This site on a hemerythrin domain-containing protein poses a problem of mixed chemistry. Leucine and methionine lie among glutamates, glutamines and basic side chains, so a binder must cover nonpolar surface while leaving polar groups with either water or a partner. The structures and binding effects described here may be plausible, but all are computed and none is measured.

The target sequence: MDAIEVLKSDHDKARELFLEFRAASSDGDTEKMADVTERIFRELELHTEIEERVFYPAVKEAGGSELADQTDESNEEHHVVDVLMGEVRALDPSDDAYAAKMKVLIENVEHHASEEEKEMFPKVRNLFSDEKLSELGAALQREKQVVRVEKMTVEDLHEAAAQLEIDGRSGMNRSELASAVLGTLTGGSTENV

The starting design, a 63-residue minibinder: MSFDEILFELLPALRRAKRSGEKGAIEELRRIVSKMSSKEKRIIRVQLKMSGDGDELIEDLFQ

Computed backbone of the complex, before any changes:
Amino acid sequence: MDAIEVLKSDHDKARELFLEFRAASSDGDTEKMADVTERIFRELELHTEIEERVFYPAVKEAGGSELADQTDESNEEHHVVDVLMGEVRALDPSDDAYAAKMKVLIENVEHHASEEEKEMFPKVRNLFSDEKLSELGAALQREKQVVRVEKMTVEDLHEAAAQLEIDGRSGMNRSELASAVLGTLTGGSTENV
Amino acid sequence: MSFDEILFELLPALRRAKRSGEKGAIEELRRIVSKMSSKEKRIIRVQLKMSGDGDELIEDLFQ
Repeated sequence: MDAIEVLKSDHDKARELFLEFRAASSDGDTEKMADVTERIFRELELHTEIEERVFYPAVKEAGGSELADQTDESNEEHHVVDVLMGEVRALDPSDDAYAAKMKVLIENVEHHASEEEKEMFPKVRNLFSDEKLSELGAALQREKQVVRVEKMTVEDLHEAAAQLEIDGRSGMNRSELASAVLGTLTGGSTENV
Repeated sequence: MSFDEILFELLPALRRAKRSGEKGAIEELRRIVSKMSSKEKRIIRVQLKMSGDGDELIEDLFQ
């Protein structure tokens, strides 16, 4: 997948979760609301992180002042969503304000995603060759694994390392485990597959 | 097949099978999984758990 396809796929995955949240909210199912909310937050945090680490810097470096301004605006929109996520986390799912804040958060994310898809992405397709977009897509996918591994506990890393059959894992510290797991996940396509 | 190519083929097939539950969609998914080596299965199973896409269907397919 190229970079635009990766990011649009992430937007569509978020939209599916928004529908699940709306259904749970309509049903008054606060346990399901909380579950779907955590899934939404995990997806948004991952998506915004790879945009900020990989996509926006590449677009800003290669683009003119218009794209630089658009990436700066996108970073501010990410900050607004971060604030809203923190506020939702401070509320009990049974609080009426919880569903109301989630509605505002969802509207902000949908607005942000739609602006990228309508305004930024077409300009980015004109900025980069198909090969460059494919390279950025691969870089985004690799960075997703980096971010995911960064968030794992040492217990989670040991479990993943065991499943991946990584030698010497019992003697590794967290940093060594994270590096070994990431190396196997990202290098598996070029070795004994 | 690169790991990215495996995920590109597998993920849409998984979503179709979960959405429909039809035997045809599940059989398509089993055919994709049957082409994978033991090492590929281990890597993809870890990836799917990390992404939040792991579930009972995945566990059943990889046994």

Target residues are always labelled as such; all others belong to the binder. At the start, helix 3 sets I43, V46, Q47 and M50 around target L185, and R42 forms a salt bridge with target E165.

## Trial 1: positions 2, 40 and 50

As a result of S2A, E40L and M50K, predicted affinity falls, and the starting design stays. S2 and E40 have no lasting contacts, whereas M50 lies against target R148, M152 and L185. Lysine would bring a positive charge beside that arginine, which may explain why the variant cannot be placed reliably.

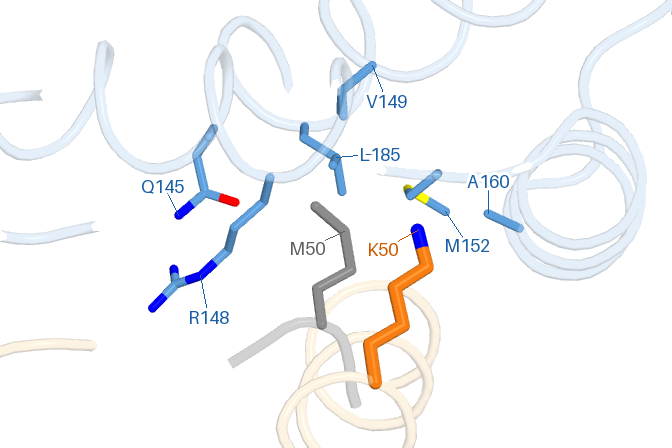
M50K, overlaid on the earlier pose near target R148, M152 and L185, with the old side chain gray, the new one orange and target residues blue. Throughout, dashed lines are the polar contacts of just the one model drawn; the description keeps to bonds found in a majority of the models.

## Trial 2: positions 3 and 51

F3N with S51A is a predicted improvement on the starting design, and both carry forward. In helix 1, F3 rests on target S189, while N3 only grazes target L185 and G188. Position 51 in helix 3 loses its hydroxyl and still brushes target R148. These light contacts do not explain the gain.

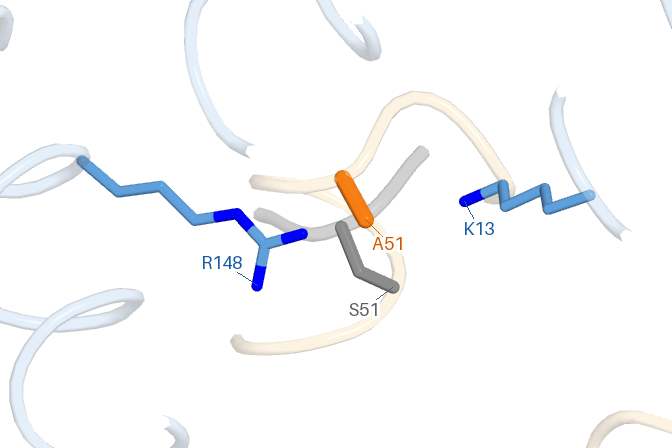
S51A beside target K13 and R148.

## Trial 3: positions 42 and 46

The R42H, V46M variant is expected to bind far less tightly than the best design so far and is dropped. It has no dependable pose. Histidine, shorter and mostly neutral, is unlikely to keep the salt bridge to target E165, and methionine may be too long for valine's place against target Q163, L164 and L185.

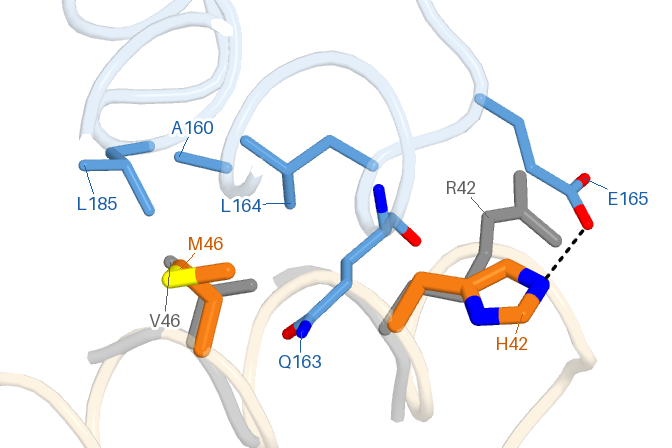
V46M and R42H with target Q163, L164, E165 and L185.

## Trial 4: positions 4, 36 and 47

With D4L, M36Y and Q47L, modelled affinity rises, and all three are kept. Position 4 in helix 1 shifts from target Q141 to target R142. L47 retains glutamine's contact with target L185 and adds target Q145. Both leucines plausibly suit the carbon stems of these long polar side chains. Loop position 36 makes no steady contact either way. Elsewhere, N3 gains a hydrogen bond to the backbone of target T184, F8 meets target Q141, and I43 reaches target L164.

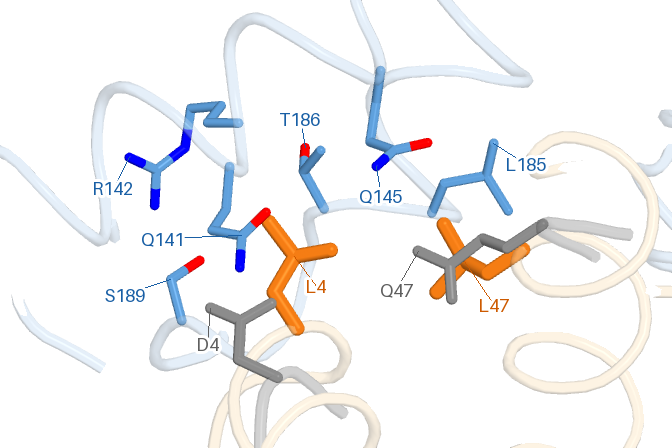
D4L and Q47L among target Q141, R142, Q145 and L185.

## Trial 5: positions 4, 50 and 51

L4V, M50L and A51V bring a large predicted regression and are discarded. All remain nonpolar, yet no clear binding arrangement emerges, which suggests that shape matters. V4 may fall short of target R142, L50 lacks methionine's flexible reach toward target R148 and M152, and V51 adds bulk nearby.

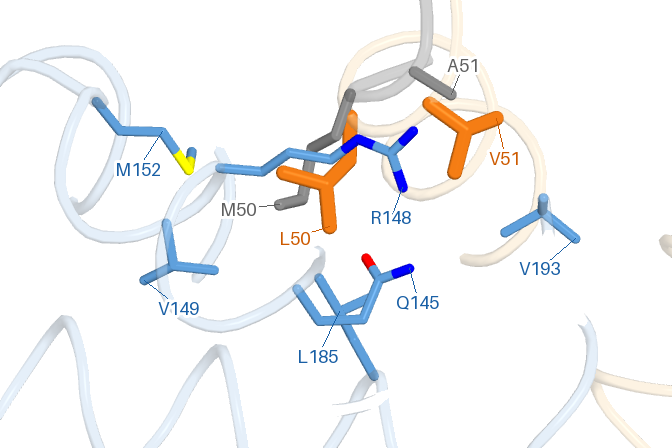
M50L and A51V near target R148, M152 and L185.

## Trial 6: positions 2, 8 and 42

The S2H, F8L, R42T variant is predicted to bind much more weakly, so the best design so far stands. S2 only skims target G187 and G188, but F8 lies on target Q141 and R42 pairs with target E165. Losing the ring or the charge seems the likelier cause, though the variant's placement is too uncertain to tell.

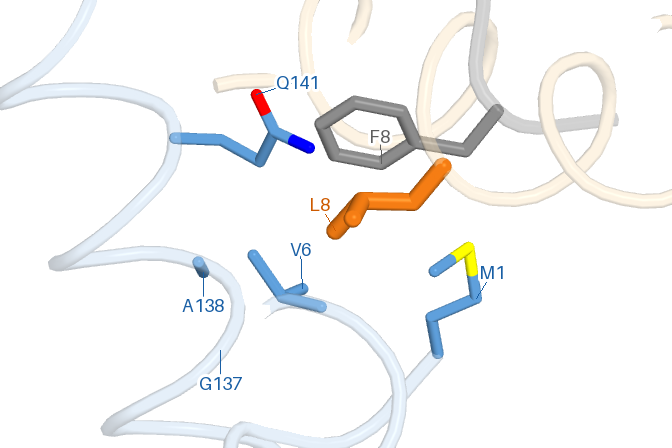
F8L with target M1, V6 and Q141.

## Trial 7: positions 3, 8 and 46

As a result of N3I, F8D and V46L, computed affinity drops sharply, and none is kept. The variant finds no settled pose. Isoleucine cannot make N3's side-chain hydrogen bonds to the backbone of target T184 and G187. Aspartate replaces a broad packing surface with a charge, and leucine may fit poorly against target L164.

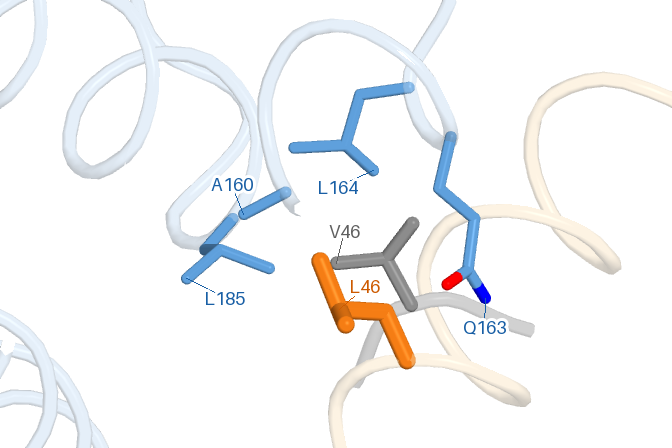
V46L beside target A160, Q163, L164 and L185.

## Trial 8: positions 42, 49 and 50

R42K, K49P and M50D amount to a large predicted setback and are left behind. The new contacts cannot be read with confidence. Proline gives up K49's salt bridge to target E159 and probably distorts helix 3, while aspartate puts a charge near target L185. These changes obscure whether lysine could serve at 42.

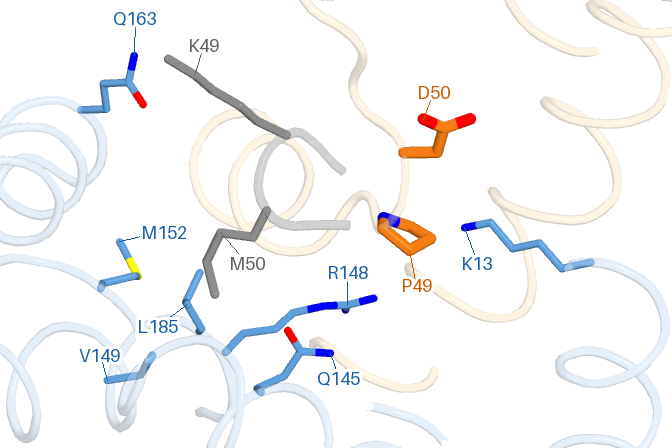
M50D and K49P, overlaid on the earlier pose near target R148, M152, Q163 and L185.

## Trial 9: positions 4 and 42

The L4S, R42L variant is expected to bind far less tightly and is set aside. It has no reliable position on the target. Serine offers less surface to target R142, and leucine cannot pair with target E165. Every replacement of R42 so far accompanies a large loss, although always alongside other substitutions.

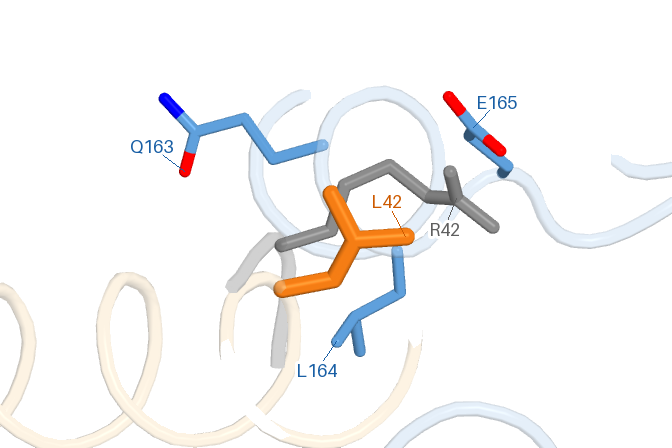
R42L with target Q163, L164 and E165.

## Trial 10: positions 1, 43, 46 and 51

With M1L, I43L, V46I and A51E, much predicted affinity is lost, and the best design so far is unchanged. No trustworthy pose results. M1 has no steady partner, but I43 and V46 both meet target L164 and L185, where modest reshaping could spoil the fit. Glutamate may also crowd the spot where A51 brushes target K13, E43 and R148.

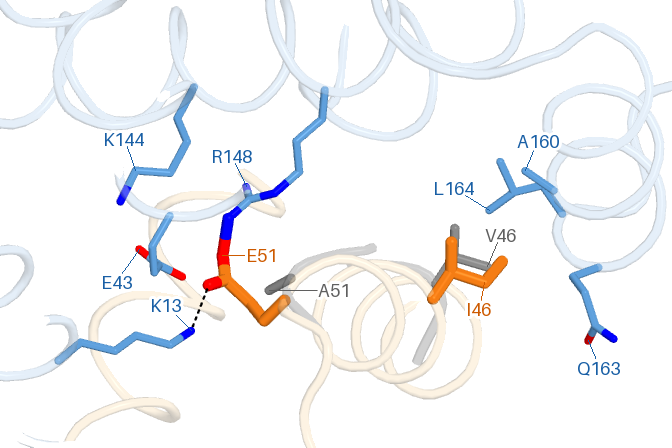
A51E and V46I near target K13, E43, R148 and L164.

## Trial 11: positions 43 and 51

I43M with A51S is a large computed regression and is not retained. The binder's placement again becomes uncertain. Serine at 51 is compatible with a bound pose in the starting design, so suspicion leans toward methionine, a more flexible occupant of I43's place against target L164, T184 and L185.

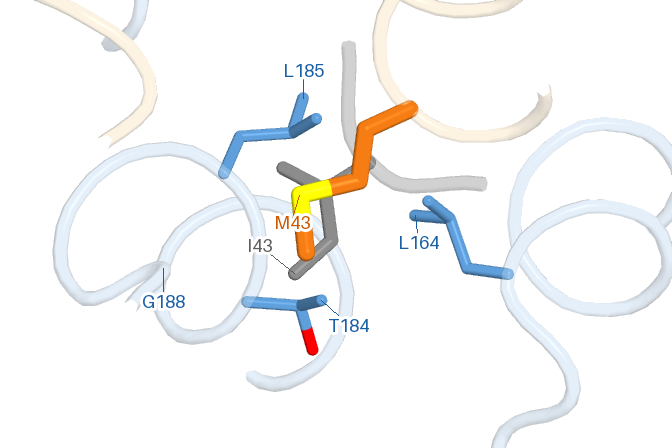
I43M beside target L164, T184 and L185.

## Trial 12: positions 8, 43, 47 and 53

The F8H, I43Q, L47Y, D53Q variant is modelled as binding much more weakly and goes no further. It lacks a well-defined pose. Around target L185, glutamine would add polarity and tyrosine bulk, either of which could disturb packing. Histidine also changes the ring facing target Q141, while the replaced D53 only grazes target K13.

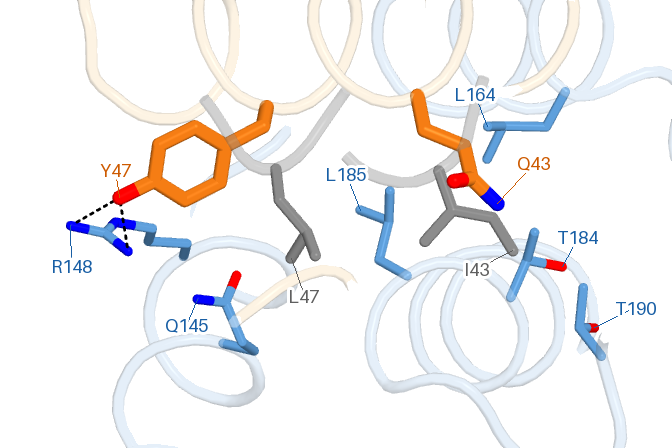
I43Q and L47Y among target Q145, L164, T184 and L185.

## Trial 13: positions 43 and 54

As a result of I43V and G54A, predicted affinity is gained, and both carry forward. V43 keeps target L164 and L185 but lets go of target T184. Unlike leucine, methionine and glutamine, valine shares isoleucine's branch at the beta carbon, which may be the shape this spot prefers. A54 has no steady target contact, but could stiffen its loop relative to glycine.

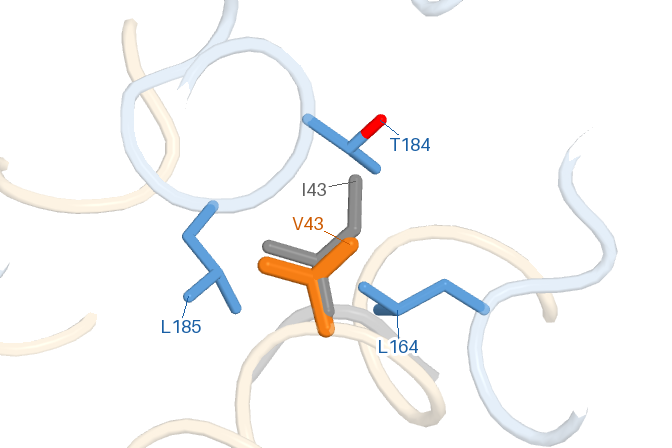
I43V with target L164, T184 and L185.

## Trial 14: positions 11, 39, 40 and 53

L11D, K39Q, E40S and D53N give a large predicted improvement, and the variant becomes the best design so far. Target K13 changes partners: its salt bridge with loop residue D53 disappears, and one forms with D11 in helix 1, where leucine had no lasting contact. F8 also gains packing against target E5 and S9, so the new bridge may help seat that helix.

Q39 and S40 make only faint new contacts. The gain comes despite R15 approaching the like charge of target K13 and N3 losing its hydrogen bond to target T184. No single substitution can be given the credit.

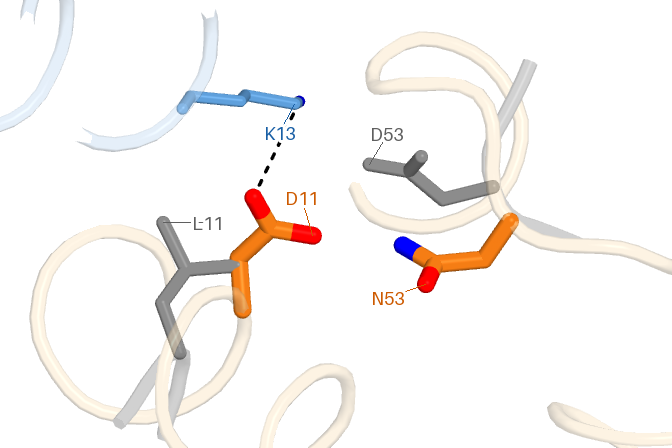
L11D and D53N around target K13, with the old binder overlaid on the new pose.

## Trial 15: positions 2, 20, 27 and 30

The S2T, S20D, E27A, R30K variant is expected to bind far less tightly and is dropped. S2 lightly touches target G188 and S189, and T2 does not; the other positions have no steady contact before or after. Elsewhere, F8 leaves target E5, R15 moves away from target K13, and M50 loses a backbone hydrogen bond to target R148. The effect appears indirect, since contacts at the substituted positions do not explain it.

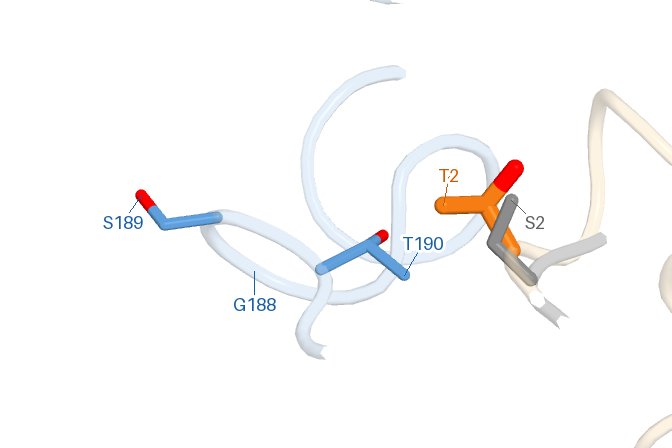
S2T near target G188, S189 and T190.

## What this target wants

The overall best design comes from trial 14 and is predicted to bind far better than the start, with a confidently modelled interface. It carries F3N, D4L, L11D, M36Y, K39Q, E40S, I43V, Q47L, S51A, D53N and G54A.

Its sequence: MSNLEILFELDPALRRAKRSGEKGAIEELRRIVSKYSSQSKRVIRVLLKMAGNADELIEDLFQ

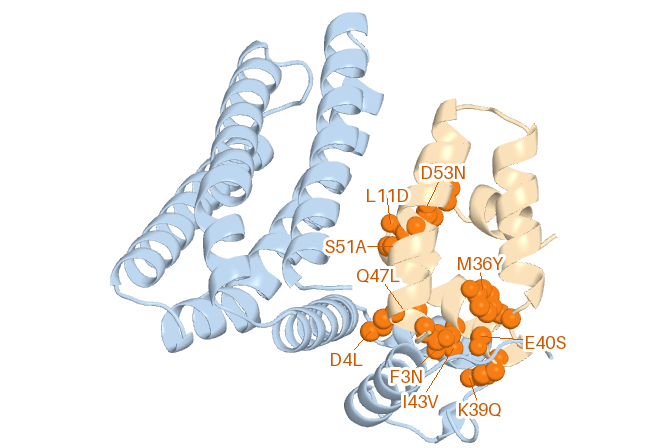
The final complex, with the target pale blue, the binder pale orange and side chains that differ from the start as orange spheres.

The predictions favor a closely fitted nonpolar face on helix 3: compact valines at 43 and 46 against target L164 and L185, leucine at 47 against target Q145 and L185, and methionine at 50 along target R148. Beside these, they favor a small alanine at 51 and an arginine at 42 to pair with target E165.

On helix 1, they favor asparagine at 3 to hydrogen-bond to the backbone of target G187, leucine at 4 against target Q141, R142 and Q145, phenylalanine at 8 over target M1, E5, V6 and S9, and aspartate at 11 for target K13. R15 and R19 add salt bridges to target E16.

The predictions argue against charged or bulkier residues on the nonpolar face, proline in helix 3, and replacing R42 or F8. Even conservative swaps deserve caution. Because every trial combines substitutions, each of these preferences remains an inference.